Side-chain substitutions in a minibinder against ribonuclease VapC

The chosen site on the bacterial ribonuclease VapC mixed hydrophobic side chains with acidic and basic ones, spread over helices and their connecting loops. A binder had to cover the greasy patches without stranding the nearby charges away from water. The starting point was an 80-residue minibinder that met this surface mainly through its second and third helices. Every structure and binding effect described here was computed, and none was measured.

Target sequence: MRVFLDTNVLVAAFATRGLCADVLRDVLAEHELVVGEVVLAELGRALTRRLRLPETAVEEILEFLREHEVVPKPKEPASLPVRDLADRWILASALAARANVLITGDRDLLDIAAPAPLRILDPRAFWELARRRR

Starting binder sequence: QKKKKKEEDEEDEEEIEKAAKEIFKLVKELAKMNPEAVDILLFFFYLKTSKSGKSLLDQLKELINKLKKFLKEIEKEEEQ

The two are predicted to dock like this:
């Protein structure tokens, strides 16, 4: 599957050794990771400011993610009824990447999962789906 | 021959052990400065090596170089 991870899932994956870390590892091993420039920009700021990583380490993490498929920022945010503008850019990026799945913990994005043109799952739901396929 | 191959494997094991000791020393020093960053950096290294085709020794040498670079960057920030 083509899997798009939102910024907070990636931040959580690096910040803790829990579910999001397991999801990232599984996507890297068993699926195709697709990333958006919008997400990379947000992640870079979070790794520097919230997680206080050295600048060169942040650059290396971003360079590693850029080795995967990277979609540019779309021309327009998504038109679906999402309250936060940042979430509309995340959704638009996942659609432009032709992702099969968007993984997010964001309630606003999860609430629109039914009408959305791609699957929107939280990390737990994705992890349970991956486990059954084994 | 088989004996020469074994000697090369033993030499690699010694270099791997030497690299591991260097990494442990660098990790201890990084942990004094920023213990949360150490955990994140080791997880990132694990992610990279899981996808790499490089030998274990080459990957450990790369990690040593990165850890030294991170230490130098953090020490530079403290001088300010």
């Amino acid at each position: 599957m083509r899997v798009f991870l939102d910024t907070n899932v990636l931040v959580a994956a690096f910040a803790t050794r829990g579910l999001c870390a397991d999801v990232l590892r599984d996507v890297l091993a068993e699926h195709e990771l697709v990333v958006g420039e919008v997400v990379l920009a947000e992640l870079g700021r979070a790794l520097t400011r919230r997680l206080r990583l050295p600048e060169t380490a942040v650059e290396e993490i971003l360079e590693f993610l850029r080795e995967h498929e990277v979609v540019p920022k779309p021309k327009e945010p998504a038109s679906l009824p999402v309250r936060d503008l940042a979430d509309r850019w995340i959704l638009a990026s996942a659609l432009a990447a032709r992702a099969n799945v968007l993984i997010t913990g964001d309630r606003d994005l999860l609430d629109i999962a039914a009408p959305a043109p791609l699957r929107i799952l939280d990390p737990r739901a994705f992890w349970e789906l991956a486990r059954r396929r084994r | 021959q088989k004996k020469k191959k074994k000697e090369e494997d033993e030499e690699d094991e010694e270099e791997i052990e030497k690299a591991a000791k260097e990494i442990f020393k660098l990790v201890k020093e990084l942990a004094k400065m920023n213990p949360e960053a150490v955990d994140i950096l080791l997880f990132f290294f694990y992610l990279k090596t899981s996808k790499s085709g490089k030998s274990l020794l080459d990957q450990l040498k790369e990690l040593i170089n990165k850890l030294k670079k991170f230490l130098k960057e953090i020490e530079k920030e403290e001088e300010q």

Each mutant was made from the current lead, initially the starting binder, and compared with it. Substituted residues always belong to the binder, and the partners they touched belong to the target.

The first substitution was Leu41 to Met, at a helix 2 position that only grazed the target's Ala57. The mutant was predicted to bind worse. It could not be placed reliably on the target, so the cause was unclear, although methionine's greater flexibility may have been a liability.

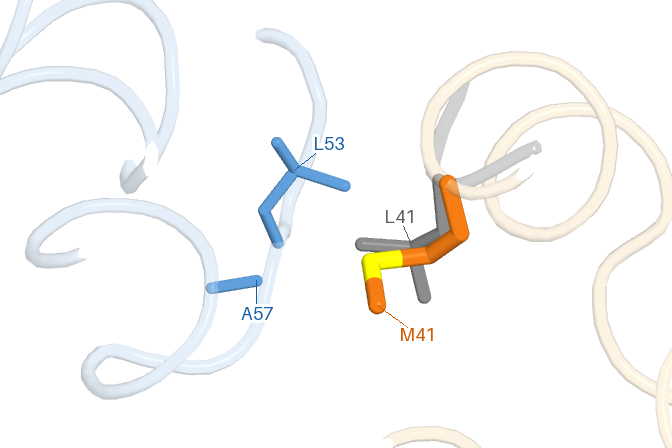
Leu41 to Met near the target's Leu53 and Ala57, with the old side chain in gray, the new one in orange and target residues in blue. In every panel, a dashed line is a polar contact in that particular model; a bond that most other predictions lack is treated as absent in the text.

Asp39, in helix 2, was changed to Met. The aspartate had formed a salt bridge and a backbone hydrogen bond with the target's Arg17. The predicted effect was negative. No dependable binding geometry emerged, but an uncharged methionine could not have kept the salt bridge.

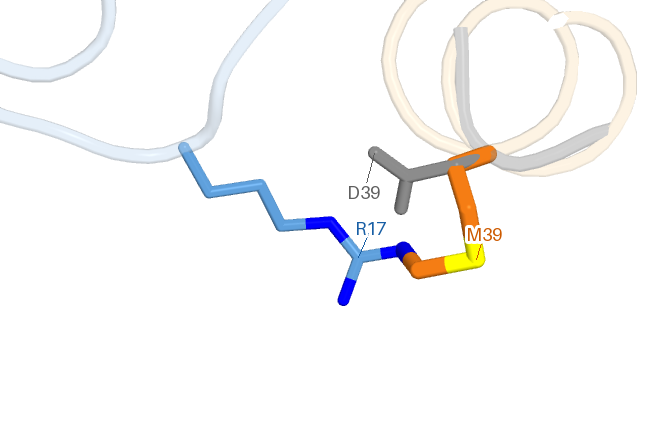
Asp39 to Met beside the target's Arg17.

The next mutant combined Phe43 to Leu, Lys69 to Asp and Phe70 to Leu. In helix 2, Phe43 had rested against the target's Phe14, Arg17 and Ala21; in helix 3, Lys69 had touched Thr56, and Phe70 both Thr56 and Ala57. Predicted binding was far worse, and the complex was too uncertain to interpret. Losing aromatic surface or bringing an acid near the target's Glu60 could each have been responsible.

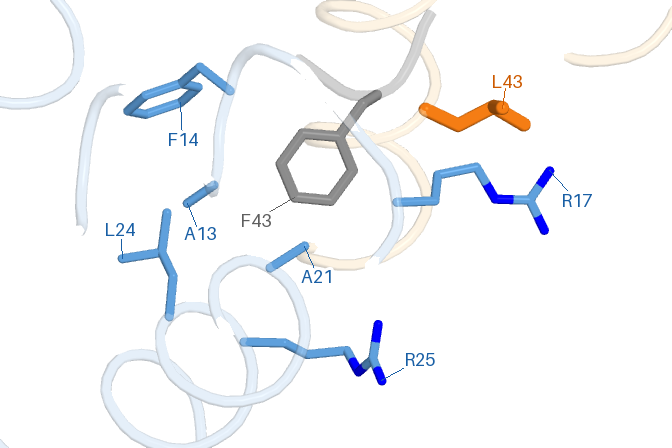
Phe43 to Leu among the target's Phe14, Arg17, Ala21 and Leu24.

Asp39 to Glu lengthened the side chain paired with the target's Arg17 while keeping its charge. This mutant was predicted to bind worse, and its placement was unreliable. Taken with the methionine result, this suggested that the position needed aspartate's short reach as well as a negative charge.

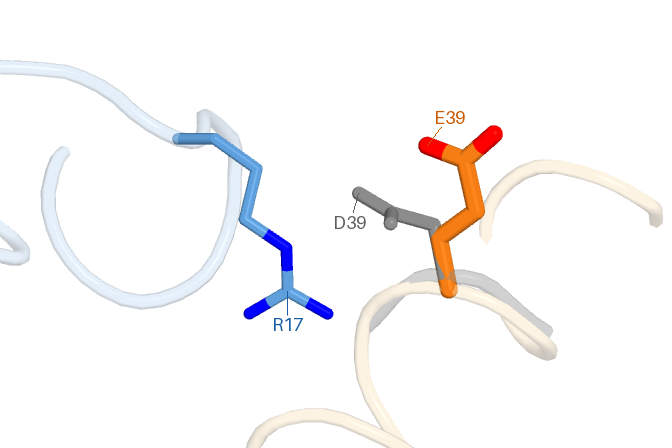
Asp39 to Glu beside the target's Arg17.

Lys51 to Gln, Lys66 to Ser and Ile74 to Tyr were introduced together. Lys51, in helix 2, had lain against the target's Leu28. In helix 3, Lys66 had formed a salt bridge with Glu60, and Ile74 had touched Pro54. The predicted effect was strongly positive, and the mutant became the current lead, carrying all three substitutions forward. Gln51 hydrogen-bonded to the backbone of the target's Leu28 and met Phe64, while Ser66 hydrogen-bonded to Glu60. Tyr74 kept the Pro54 contact and reached the backbone of Arg52 with a hydrogen bond. The binder's Asn34 also gained a bond to the backbone of the target's Leu51. Better anchoring to exposed backbone was a plausible explanation, but no single substitution could be credited.

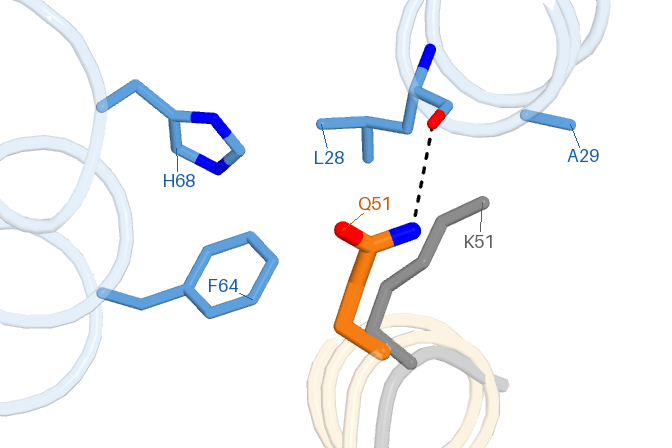
Lys51 to Gln near the target's Leu28, Ala29, Phe64 and His68.

Phe70 to Tyr added a hydroxyl to a ring that, in the current lead, lay across the target's Pro54, Thr56, Ala57 and Glu60. The mutant was predicted to bind better and took over as the current lead. Tyr70 preserved those contacts and hydrogen-bonded to Glu60, while the binder's Ser66 lost its own bond to that residue. Tyrosine probably suited this spot because it could both cover the surface and satisfy the neighboring carboxylate.

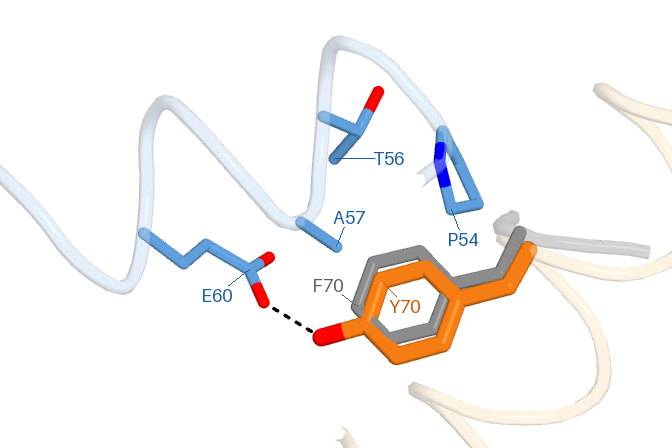
Phe70 to Tyr against the target's Pro54, Thr56, Ala57 and Glu60.

Phe44 to Leu altered a helix 2 residue seated among the target's Phe14, Glu60, Ile61 and Phe64. The predicted effect was negative. Leucine reached the same partners, but a salt bridge between the binder's Lys69 and the target's Glu60 disappeared. The smaller side chain presumably filled this phenylalanine-flanked space less well than a flat ring.

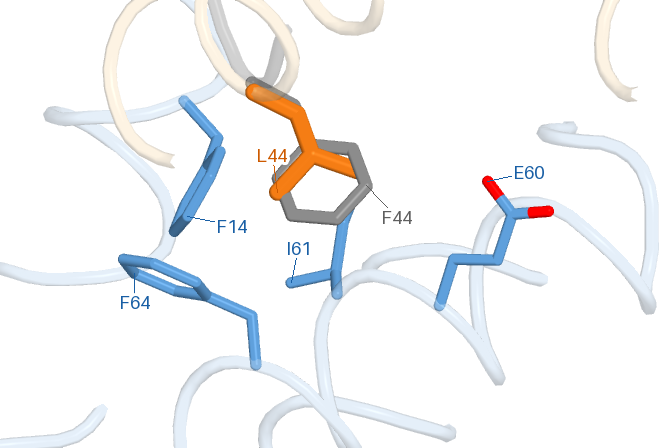
Phe44 to Leu among the target's Phe14, Glu60, Ile61 and Phe64.

Another mutant carried Ile40 to Leu, Leu47 to Ala and Glu73 to Ala. In helix 2, Ile40 had nestled against the target's Phe14, Ala15, Leu51 and Leu53, and Leu47 against Phe14, Leu24, Leu28 and Phe64. Glu73, in helix 3, had hydrogen-bonded to Thr56 and to the backbone of Glu55 and Thr56, despite lying near Glu55's like charge. The combination was predicted to bind far worse and yielded no trustworthy complex. The alanines would have removed both hydrophobic bulk and a polar anchor, though the individual costs were not separated.

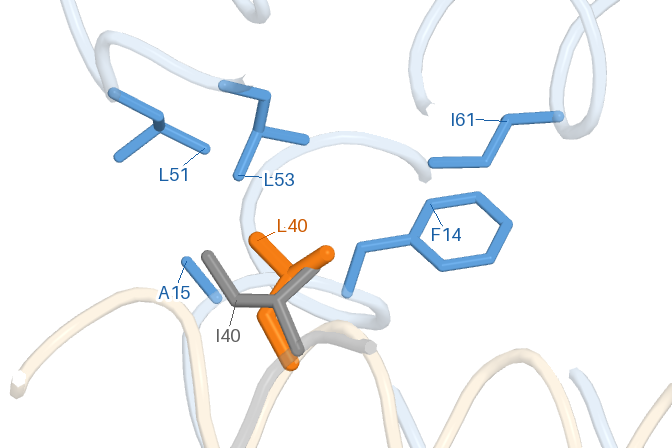
Ile40 to Leu among the target's Phe14, Ala15, Leu51 and Leu53.

Leu47 to Ala was then combined with Phe44 to Ile and Tyr74 to Glu. The binder's Phe44 and Leu47 had shared the target's Phe14 and Phe64, while Tyr74 had engaged Pro54 and the Arg52 backbone. The predicted effect was strongly negative, with no settled binding mode. Thinner hydrophobic coverage and loss of the tyrosine's contacts were both possible causes.

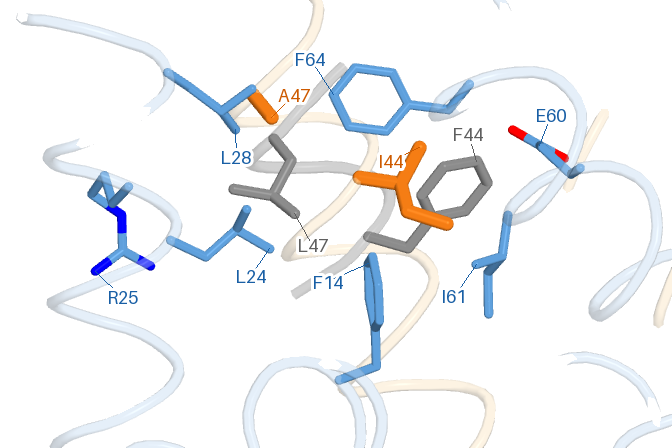
Phe44 to Ile and Leu47 to Ala, with the target's Phe14, Leu24, Leu28, Ile61 and Phe64.

Ile40 to Phe placed a ring where isoleucine had touched the target's Phe14, Ala15, Leu51 and Leu53. This single substitution was predicted to bind far worse. The ring lost Ala15 and extended to the target's Leu47 and Ile61. Reaching new partners evidently did not ensure a good fit, and the space was probably shaped for a compact side chain.

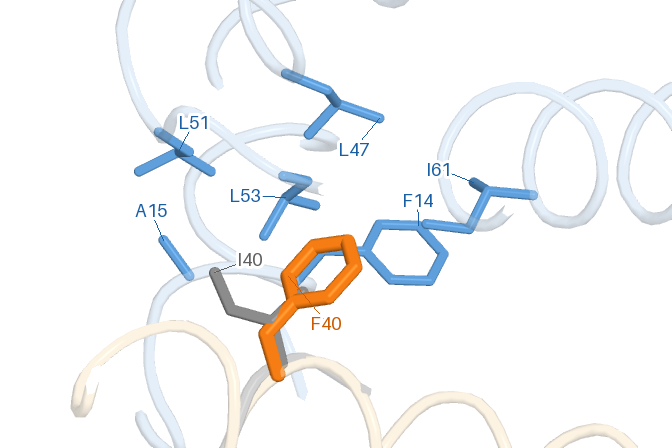
Ile40 to Phe among the target's Phe14, Ala15, Leu47, Leu51, Leu53 and Ile61.

Ile40 to Leu was next joined by Phe43 to Val and Gln51 to Asn. Ile40 had occupied the hollow beside the target's Leu51 and Leu53. In the current lead, Phe43 had spanned Ala13, Phe14, Ala21, Leu24 and Arg25, and Gln51 had touched Phe64. Binding was predicted to be much worse. Leu40 no longer met the target's Leu51, Val43 only skimmed the surface, and Asn51 lost Phe64 and merely brushed Leu28. The shorter side chains at 43 and 51 seemed to fall short of the target, although blame could not be apportioned.

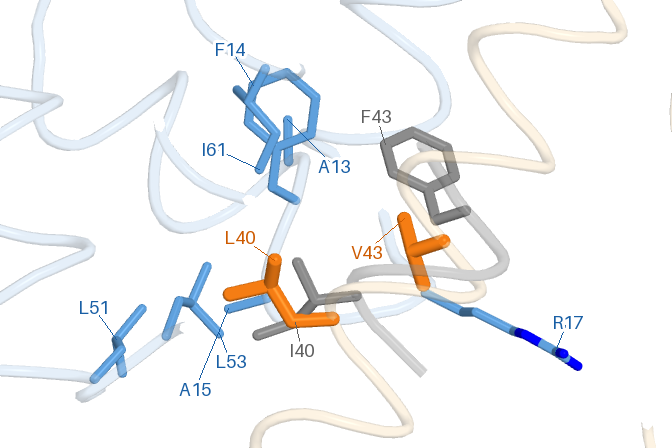
Ile40 to Leu and Phe43 to Val, with the target's Ala13, Phe14, Arg17, Leu51 and Leu53.

Ala37 to Gly, Phe43 to Met and Tyr74 to Gln followed. Ala37, in helix 2, had lightly touched the target's Leu53, Phe43 had covered the patch around Phe14 and Ala21, and Tyr74 had met Arg52 and Pro54. The mutant was predicted to bind far worse. Gly37 remained marginal, Met43 touched only Phe14 and Arg17, and Gln74 kept Pro54 but lost the hydrogen bond to the Arg52 backbone. These losses, and glycine's tendency to loosen a helix, may all have contributed.

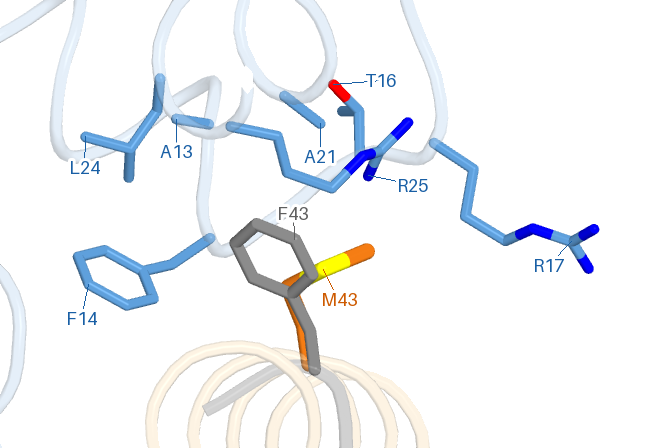
Phe43 to Met near the target's Ala13, Phe14, Arg17, Ala21 and Leu24.

Phe44 to Met put a flexible chain in place of the ring between the target's Phe14, Glu60, Ile61 and Phe64. The predicted effect was negative. Methionine retained Glu60 and Ile61 but lost both phenylalanines, and the binder's Lys69 again lost its salt bridge. As with leucine, hydrophobicity alone appeared insufficient here.

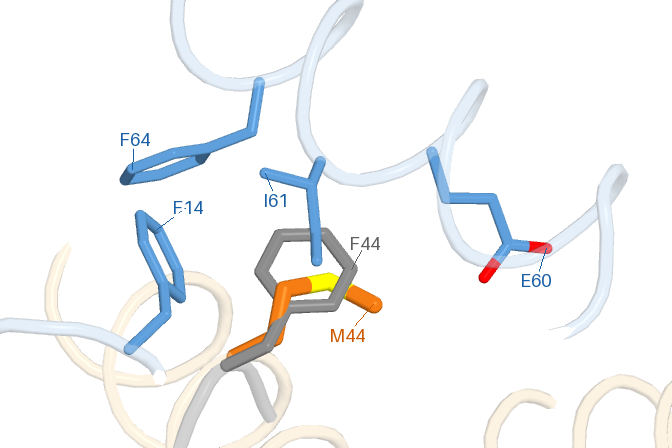
Phe44 to Met among the target's Phe14, Glu60, Ile61 and Phe64.

Ile40 to Trp brought a double ring to the position bordered by the target's Phe14, Ala15, Leu51 and Leu53. A strongly negative effect was predicted. Tryptophan kept only Phe14 and Leu53, and the binder's loop residue Asn34 lost its hydrogen bond to the backbone of the target's Leu51. Like phenylalanine, it was probably too bulky for the hollow.

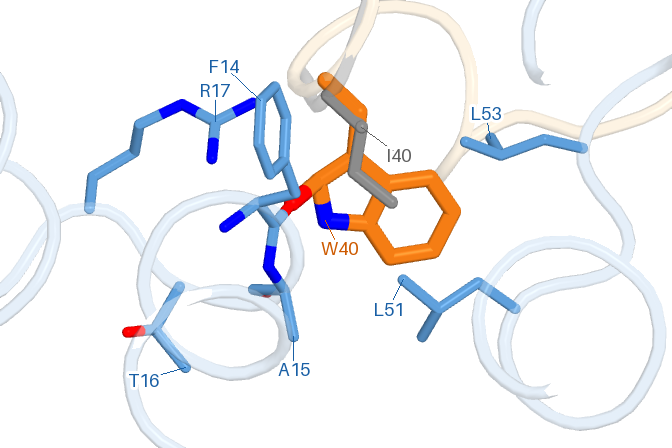
Ile40 to Trp near the target's Phe14, Ala15, Leu51 and Leu53.

Glu36 to Ala trimmed a helix 2 side chain that had made only glancing contact with the target's Leu51. The predicted effect was neutral, and the substitution was not kept. Alanine made no persistent contact, suggesting that this peripheral position contributed little.

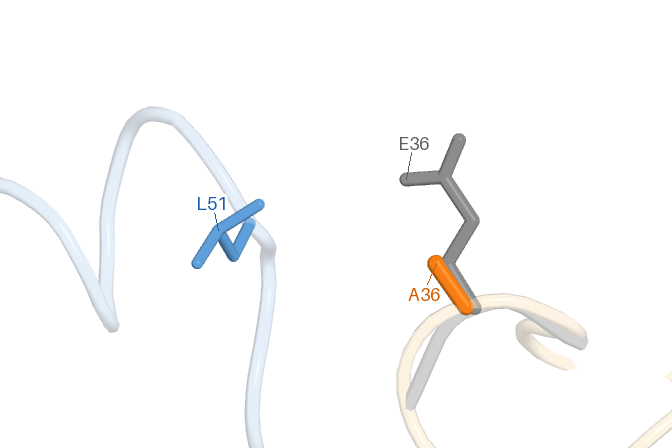
Glu36 to Ala near the target's Leu51.

Asn34 to Ser, Phe44 to Leu and Tyr70 to Phe were made together. Asn34 had hydrogen-bonded to the backbone of the target's Leu51 and Arg52, Phe44 had sat between Phe14 and Phe64, and Tyr70 had bonded to Glu60. This mutant was predicted to bind far worse. Ser34 lost the backbone bonds, Leu44 kept the old partners, and Phe70 lost the Glu60 bond and the Pro54 contact. Leu44 and Phe70 had each been less favorable in single comparisons, so the share due to Ser34 was unknown.

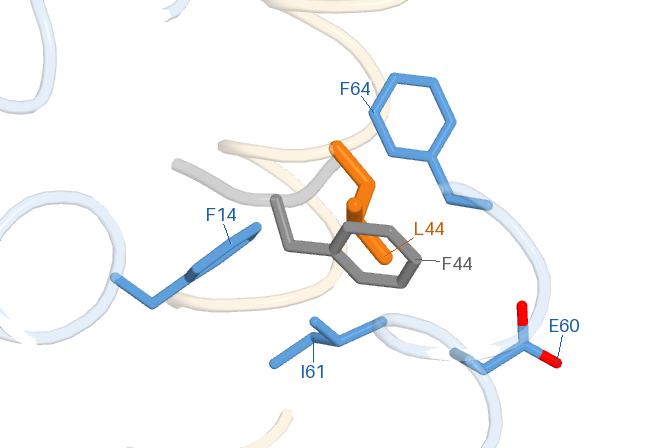
Phe44 to Leu, with the target's Phe14, Glu60, Ile61 and Phe64.

Lys68 to Ala changed a helix 3 residue that had no lasting contact with the target. The predicted effect was positive, and the mutant became the current lead. Alanine made no stable contact either. Elsewhere, the binder's Asp39 and Phe43 engaged the target's Arg17 more closely, while Phe43 left Ala13 and Leu24. The contacts did not clearly explain the gain; alanine's preference for helices may have steadied the binder.

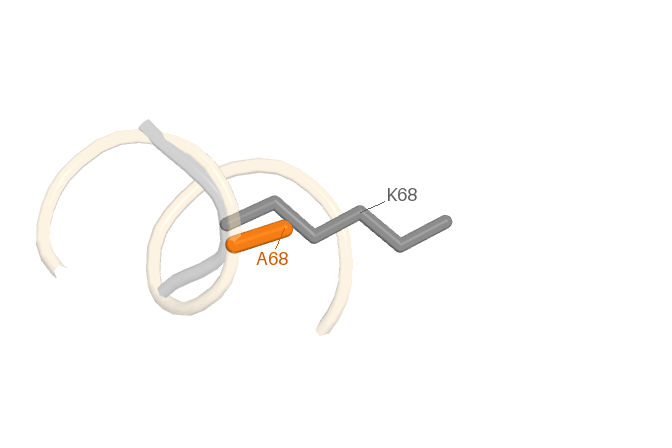
Lys68 to Ala, with no target residue close enough to be drawn.

Asp39 to His was combined with Phe44 to Leu and Tyr70 to Ile. Asp39 had paired with the target's Arg17, Phe44 had bridged Phe14 and Phe64, and Tyr70 had covered the stretch from Pro54 to Glu60. Predicted binding was far worse. His39 still hydrogen-bonded to Arg17 but formed no salt bridge, Leu44 lost Phe14, and Ile70 retained only Pro54 and Thr56. The damage was probably spread across both helices.

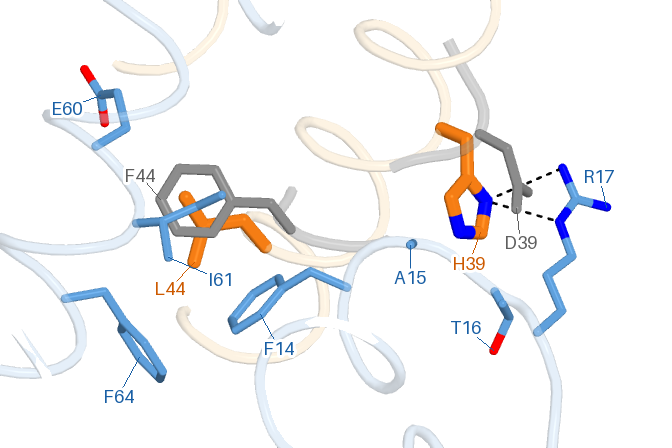
Phe44 to Leu and Asp39 to His, with the target's Phe14, Arg17, Glu60, Ile61 and Phe64.

Phe44 to Leu was also made alone in the lead carrying Ala68, where the ring still touched the target's Phe14, Glu60, Ile61 and Phe64. The mutant was predicted to bind far worse, a larger penalty than in the earlier background. Leucine now lost Phe14, and the binder's Lys69 lost its salt bridge with Glu60. This reinforced the inference that the position needed an aromatic ring.

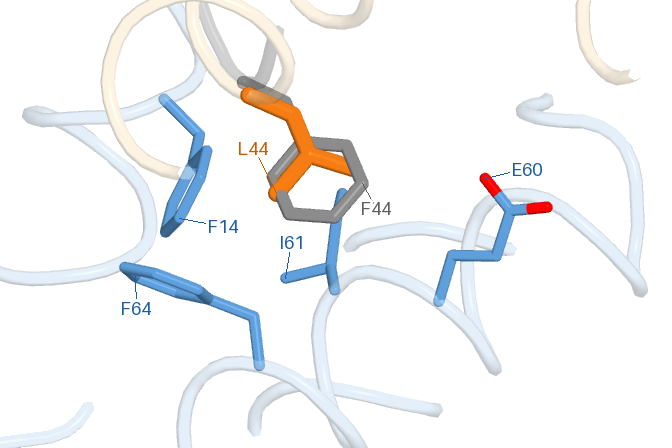
Phe44 to Leu beside the target's Phe14, Glu60, Ile61 and Phe64.

The best design overall carried Lys51 to Gln, Lys66 to Ser, Lys68 to Ala, Phe70 to Tyr and Ile74 to Tyr. It was predicted to bind far better than the starting binder, and its interface was modelled with confidence.

Final binder sequence: QKKKKKEEDEEDEEEIEKAAKEIFKLVKELAKMNPEAVDILLFFFYLKTSQSGKSLLDQLKELINSLAKYLKEYEKEEEQ

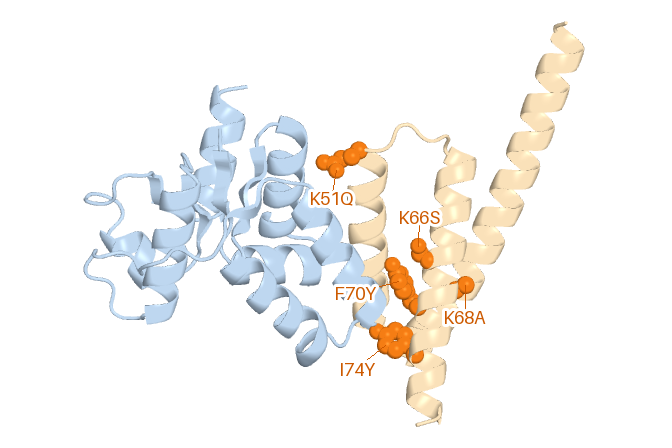
The whole final complex, with the target in pale blue, the binder in pale orange and side chains that differ from the start as orange spheres.

The predictions favored a binder that covered the target's Phe14 and its hydrophobic neighbors with closely fitted side chains from helix 2. Position 40 called for a compact isoleucine and position 44 for phenylalanine. The binder's Phe43 and Leu47 completed this core, although they were only replaced in combinations.

Around the core, the predictions favored a short acid at binder position 39 for the target's Arg17 and a tyrosine at 70 for Glu60. The binder's Asn34, Glu73 and Tyr74 hydrogen-bonded to the target's backbone between Leu51 and Thr56, and Gln51 rested against Phe64, but none was tested alone. Away from the interface, alanine was preferred to lysine at 68. The changes to avoid were aromatic bulk at 40, non-aromatic replacements at 44, a longer or uncharged residue at 39, methionine at 41, and shrinking several core side chains at once.